User: The target is a CoA-binding domain-containing protein.

Target sequence: MTTLDPIDQFLQGNVFAVVGASDNRQKYGNKVLMAYLKSGYRAIPVNPTADEIEGQVVYPNLSAIAEPVHGVSVITPPSVTEKVVREAIDLGIQHIWLQPGAESETAIRIAQEAGVEMLHSGPCLLVALALR

Starting nanobody, numbered sequentially along the chain: QVQLVESGGGLVQPGGSLRLSCAASGFTSDNVFIAWFRQAPGKEREGVSWLYLKTGTTTYVDSVKDRFTISRHNANNTVYLQMNMLKPEDTAIYYCAALVFSGDPDAGDAEFYWGQGTQVTVSS

Advisor: All structures and binding effects discussed here are computed, not measured.

User: True or false: L99Y strengthens predicted binding.

Advisor: False; predicted binding gets weaker. Leu99, in the binder's CDR3 loop, rests against Leu126 on a target helix. With tyrosine there, the binder cannot be placed reliably, perhaps because the larger, more polar ring fits this aliphatic spot poorly.

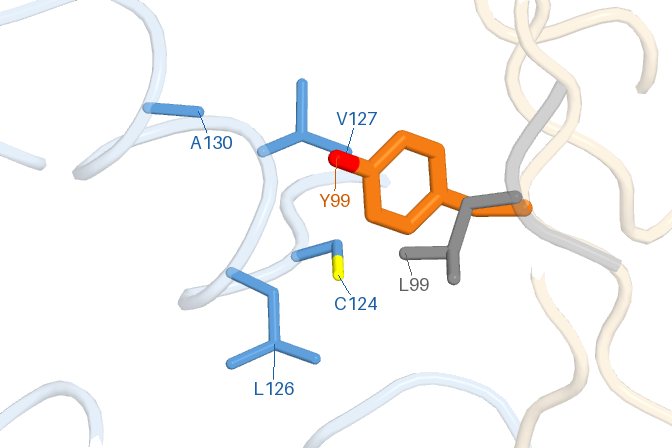
L99Y near target Leu126, Val127 and Ala130, with the old side chain gray, the new one orange and target residues blue. These views use one predicted model apiece and draw its polar contacts as dashes; the text counts only contacts that most of the models share.

User: Does D106R compromise binding relative to the parent sequence?

Advisor: No, it is predicted to match the parent, which stays in place. Asp106 in CDR3 only grazes target Lys27 and Pro77. Arginine leans more fully on Pro77, but neither that nor the reversed charge brings a net benefit.

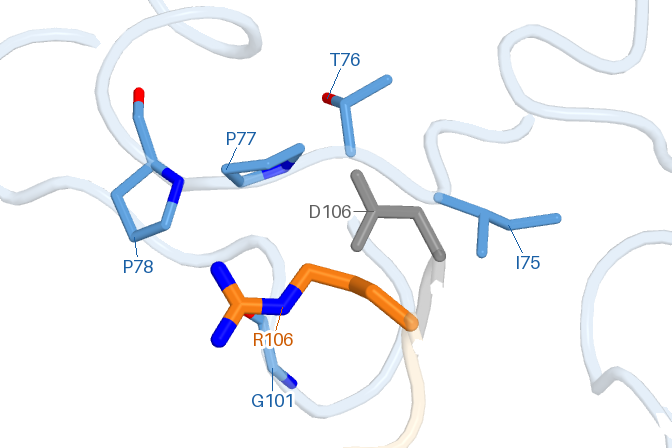
D106R near target Thr76, Pro77 and Pro78.

User: Would you keep the F33W+W50M+A110Q design or drop it?

Advisor: Drop it; predicted binding suffers. In the parent, CDR1 Phe33 meets target Pro100, Gly122, Cys124 and Val127, CDR2 Trp50 covers target Val127 and Leu131, and CDR3 Ala110 touches target Tyr28. The edits reshape all these contacts at once and leave no trustworthy pose, so none can be blamed alone.

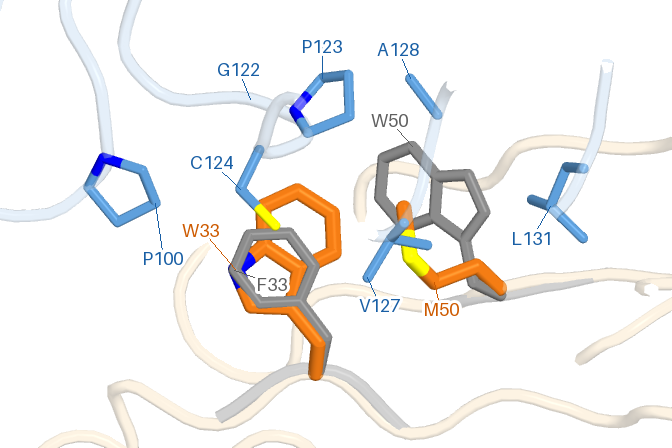
F33W+W50M laid onto the parent's pose, near target Pro100, Val127 and Leu131.

User: Label P105S as a gain, a loss or neutral for binding.

Advisor: Neutral in the prediction, so it is not adopted. Pro105 in CDR3 brushes target Gly101 and Ala102, while serine brushes target Pro77. One marginal contact replaces another.

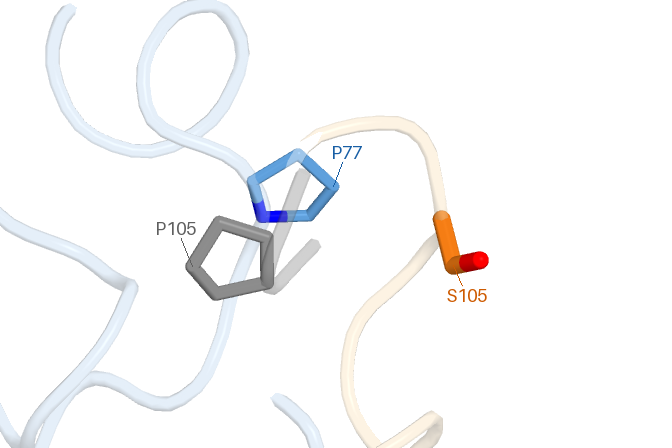
P105S near target Pro77, with the old binder laid onto the new pose.

User: True or false: D109Y strengthens binding.

Advisor: True, predicted binding improves, and the edit enters the parent sequence. Asp109 in CDR3 hardly reaches target loop residues Gln26 and Lys27, whereas tyrosine lies against both. Binder Gly108 also gains a backbone-to-backbone hydrogen bond with target Tyr28. The longer side chain probably helps seat the two loops together.

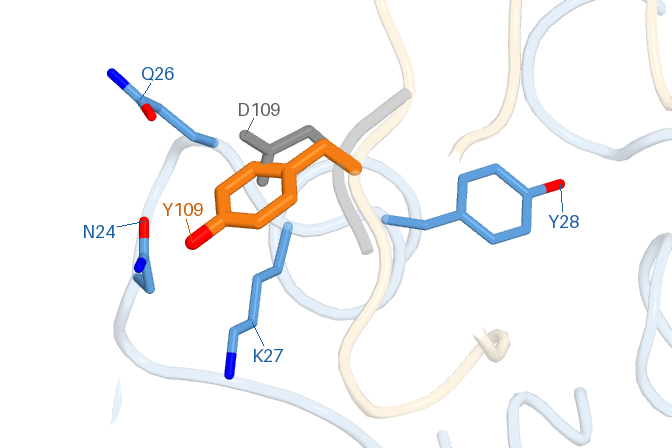
D109Y near target Gln26, Lys27 and Tyr28.

User: Does F101V+A110Y compromise binding?

Advisor: Yes, severely, according to the prediction. In CDR3, Phe101 contacts target Tyr28, Pro100 and Cys124, while Ala110 touches Tyr28 and hydrogen-bonds through its backbone to target Lys31. The edited binder has no dependable pose. Valine may leave a gap and tyrosine may crowd its neighbours, but the effects cannot be separated.

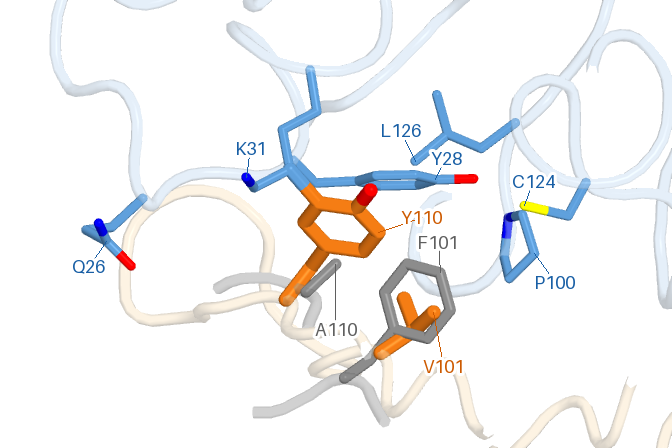
F101V+A110Y near target Tyr28, Lys31, Pro100 and Cys124.

User: Keep or drop F101W+P105T?

Advisor: Drop it; modelled binding weakens and the placement becomes uncertain. In this parent, binder Pro105 sits against target Ile75, Thr76 and Gly101. Threonine could loosen CDR3, or tryptophan could be too bulky for the space binder Phe101 fills by target Tyr28 and Pro100.

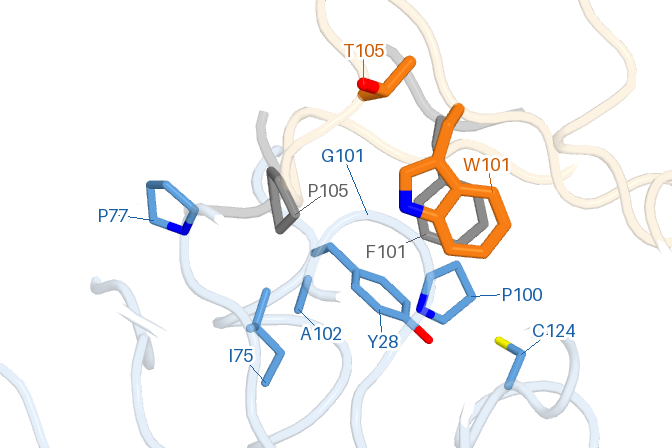
F101W+P105T near target Tyr28, Ile75, Pro100 and Gly101.

User: Is G103I+G108M a gain, a loss or neutral?

Advisor: A predicted gain, and both CDR3 edits carry forward. Met108 keeps the backbone hydrogen bond to target Tyr28 and adds contact with target Tyr28, Ile75, Pro100 and Gly101. Position 103 makes no consistent contact before or after. Elsewhere, binder Tyr52 reaches target Ser121, and binder Ala107 reaches target Lys27. Methionine covering a nonpolar patch is a plausible cause, though this design does not isolate it.

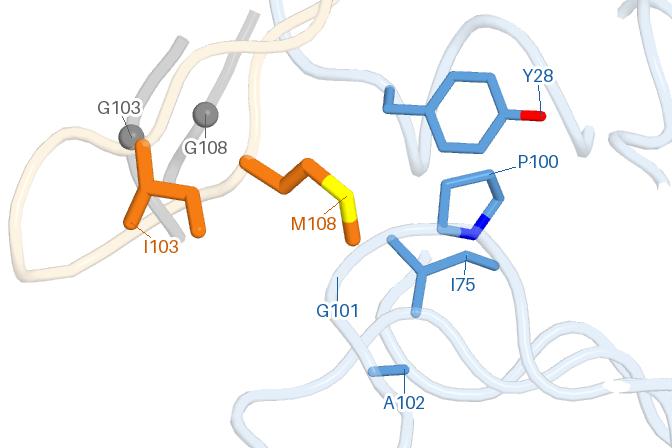
G103I+G108M near target Tyr28, Ile75, Pro100 and Gly101.

User: True or false: D104N strengthens binding.

Advisor: False; computed binding is essentially unchanged, and the parent stands. Neither side chain at this CDR3 position engages the target consistently, which may be why removing the charge matters little. Binder Leu99 picks up target Val127 without evident benefit.

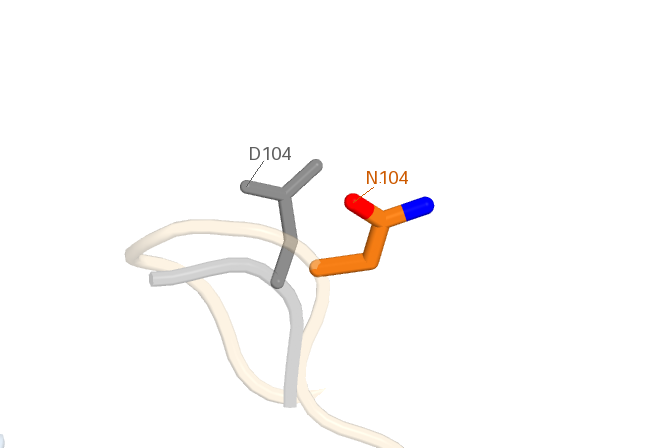
D104N, with no target residue close enough to be drawn.

User: Does F33H compromise binding relative to the parent sequence?

Advisor: No, the two are predicted to be about equal, and Phe33 stays. Histidine's smaller ring preserves the CDR1 contacts with target Pro100, Cys124 and Val127 while giving up Gly122 and Pro123. In this parent, that seems sufficient.

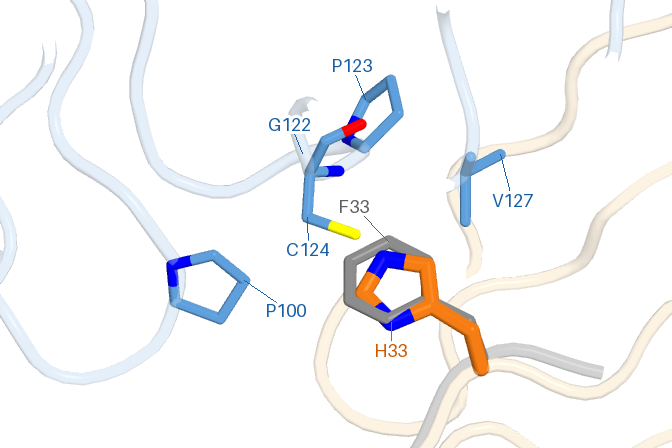
F33H near target Pro100, Gly122, Pro123, Cys124 and Val127.

User: Would you keep N31D+T59V+A107R?

Advisor: Drop it; binding is expected to suffer. Val59 in CDR2 meets target Leu4 and Leu131, where threonine only skimmed Leu131. However, CDR1 position 31 loses its faint touch on target Pro100 and Gly101, and CDR3 Arg107 loses alanine's contact with target Lys27. Binder Tyr52 and Thr55 also let go of target Ser121, breaking a hydrogen bond from Thr55. These losses apparently outweigh the added hydrophobic contact.

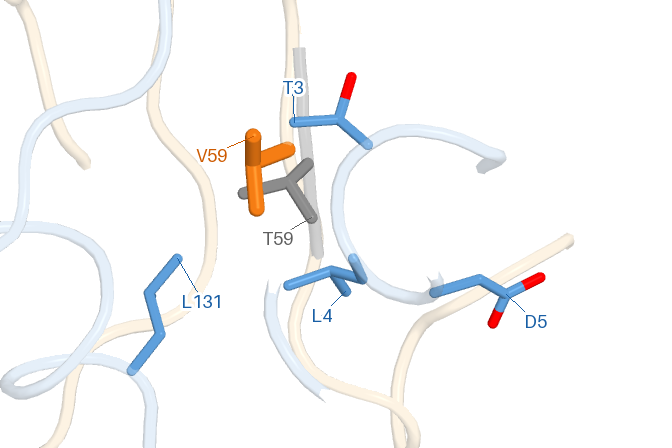
T59V near target Leu4 and Leu131.

User: How would you label A110G: gain, loss or neutral?

Advisor: A large predicted loss. Binder Ala110 lies against target Tyr28, and with glycine no reliable pose emerges. Only a methyl group is removed, which suggests that it supplies important packing, restrains the CDR3 backbone, or both.

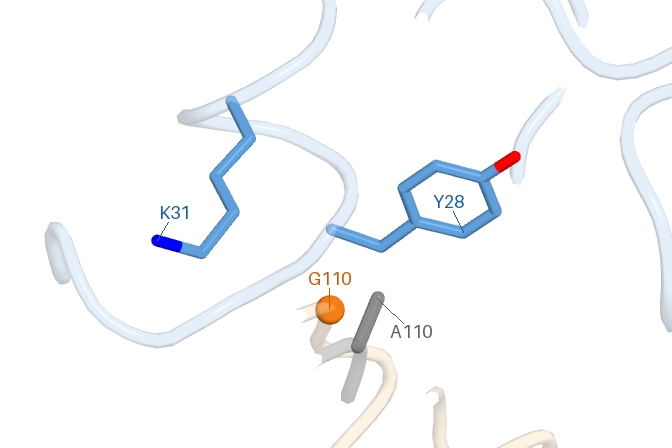
A110G near target Tyr28 and Lys31.

User: True or false: T57I strengthens binding.

Advisor: False; predicted binding hardly moves, so threonine stays. Thr57 in CDR2 rests on target Gly122, while isoleucine only skims Ser121 and Gly122. This small-residue loop may offer little to a greasier side chain.

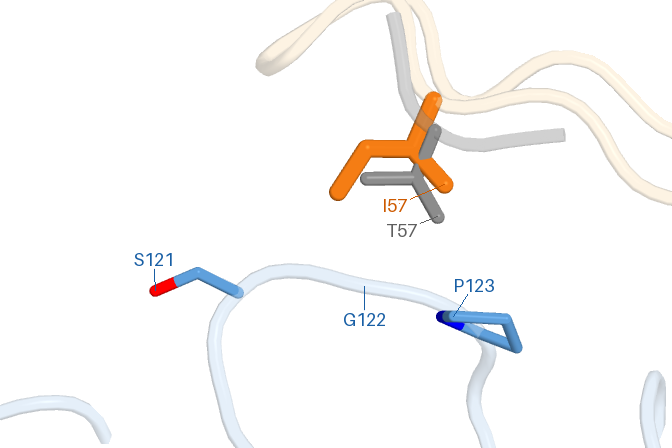
T57I near target Ser121, Gly122 and Pro123.

User: Does M108G+Y109D compromise binding?

Advisor: Yes, predicted binding falls when both revert to their starting residues. Binder Gly108 retains the backbone bond to target Tyr28 but loses methionine's packing, and Asp109 only grazes target Gln26, Lys27 and Tyr28. The pose shifts: binder Tyr52 gains target Pro100, but it and Thr55 lose packing against target Ser121, and binder Phe101 leaves target Cys124. Thinner CDR3 contact is the likely cost.

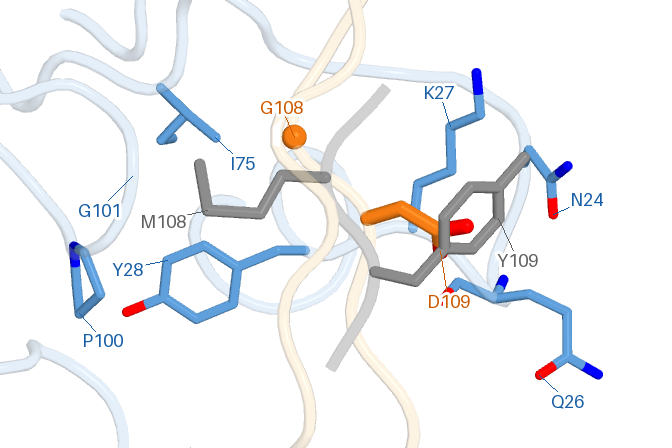
M108G+Y109D near target Gln26, Lys27, Tyr28 and Ile75.

User: Keep or drop Y109E?

Advisor: Either way; modelled binding doesn't shift, and the parent retains Tyr109. Glutamate also lies along target Gln26 and Lys27. Nearby contacts rearrange, with binder Ala107 trading its packing on Lys27 for a backbone hydrogen bond. Since glutamate matches tyrosine while the shorter aspartate does worse, reach seems to matter more here than aromaticity or charge.

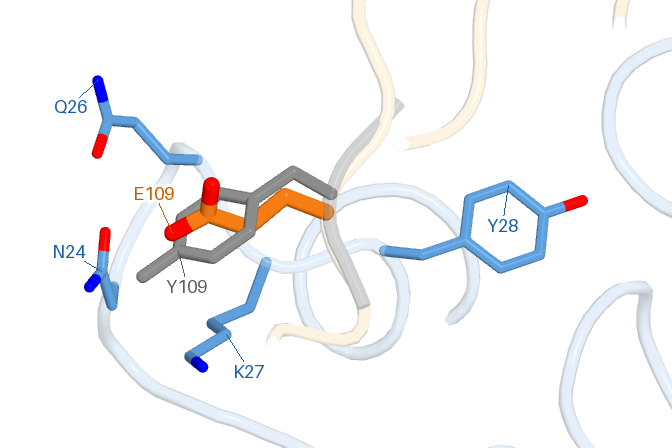
Y109E near target Gln26, Lys27 and Tyr28.

User: Label F101L as gain, loss or neutral.

Advisor: A computed gain, and it joins the parent sequence. Leucine keeps target Tyr28 and Pro100 but releases Cys124. Binder Ile103 now reaches target Gly101, binder Met108 reaches target Thr76, and binder Ala110 forms a backbone-to-backbone hydrogen bond with target Gln26, although some contacts with target Ser121 and Pro123 disappear. A smaller hydrophobic side chain may let CDR3 settle closer.

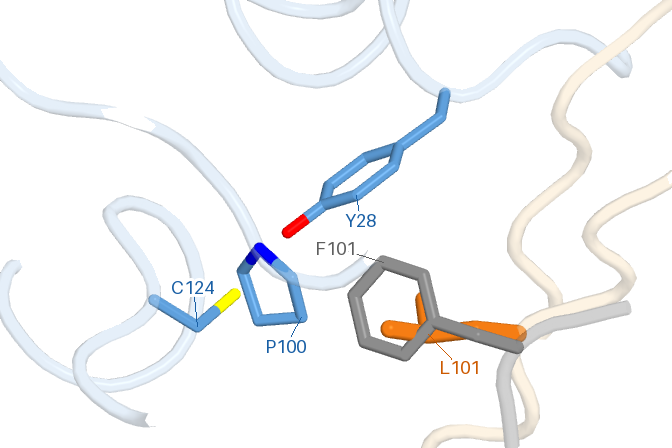
F101L near target Tyr28, Pro100 and Cys124.

User: True or false: F33H strengthens binding in this parent sequence.

Advisor: False; predicted binding gets far weaker. Like phenylalanine, histidine contacts target Pro100, Cys124 and Val127, and it even adds a hydrogen bond to the target's Gly122 backbone. Binder Ala107 gains target Lys27, while binder Met108 loses target Thr76 and binder Ala110 loses its bond to target Gln26. These changes do not readily explain so large a drop. An edit tolerated in one parent can be costly in another.

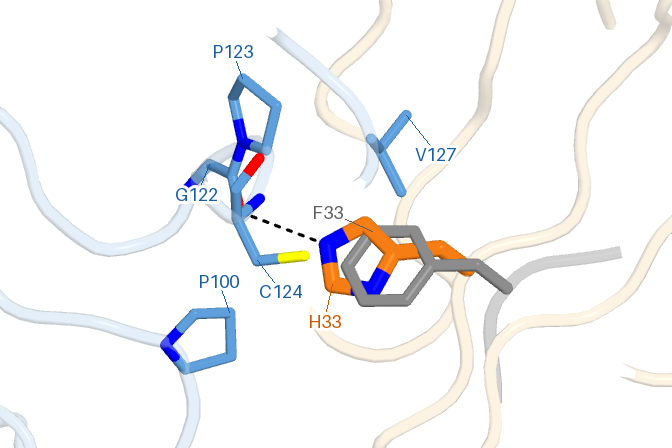
F33H near target Pro100, Gly122, Cys124 and Val127.

User: Does I103M+A107G+M108G compromise binding?

Advisor: No, it is a predicted improvement, and all three edits are kept. Binder Ile103 touches only target Gly101, whereas Met103 spreads across target Ile75, Thr76, Pro77, Gly101 and Ala102. Binder Gly108 gives up its side-chain contacts but keeps the backbone bond to target Tyr28. Position 107 remains a light contact, and binder Asp106 gains a backbone hydrogen bond to target Lys27. Met103 appears to take over much of Met108's patch, with the glycines perhaps easing the loop's fit, though no edit is isolated.

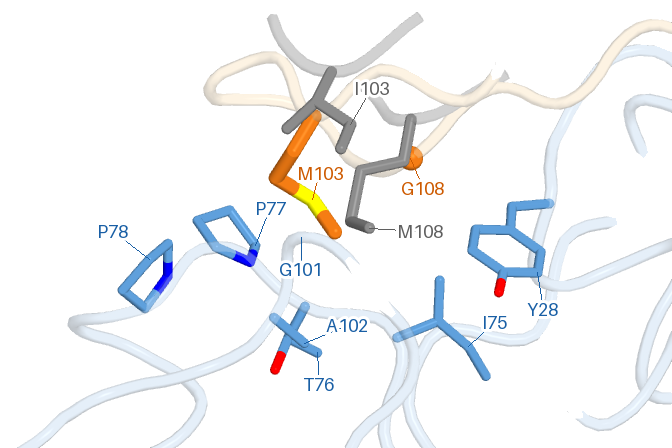
I103M+M108G near target Tyr28, Ile75, Thr76, Pro77 and Ala102.

User: Which design is best overall?

Advisor: That last one, which is predicted to bind far better than the start. Its net edits, all in CDR3, are F101L+G103M+A107G+D109Y.

Final sequence: QVQLVESGGGLVQPGGSLRLSCAASGFTSDNVFIAWFRQAPGKEREGVSWLYLKTGTTTYVDSVKDRFTISRHNANNTVYLQMNMLKPEDTAIYYCAALVLSMDPDGGYAEFYWGQGTQVTVSS

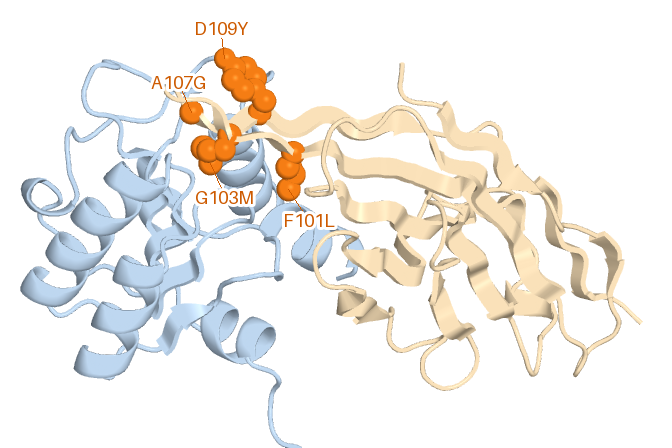
The whole final complex, with the target pale blue, the binder pale orange and side chains that differ from the start as orange spheres.

User: What does this target want from a binder?

Advisor: The predictions favor well-sized nonpolar side chains, supported by backbone hydrogen bonds. In the confidently modelled final complex, binder Phe33, Trp50 and Leu99 cover the target surface formed by Pro100, Cys124, Leu126, Val127 and Leu131. Binder Asn31 and Tyr52 add contacts with target Pro100 and Gly122, respectively.

In CDR3, they favor leucine at 101 against target Tyr28 and Pro100, and a methionine reaching the patch around target Ile75 and Gly101, best supplied from 103 alongside glycines at 107 and 108. Position 109 needs the reach of tyrosine or glutamate, and alanine suits 110. The backbones of binder Asp106, Gly108 and Ala110 bond to target Lys27, Tyr28 and Gln26, respectively, and Asp106 also forms a salt bridge with Lys27.

The predictions argue against tyrosine at binder position 99, aspartate at 109, glycine at 110, and histidine at 33 once Leu101 is present. Larger residues at 110, and valine or tryptophan at 101, also look risky, although they appear only in combination with other edits.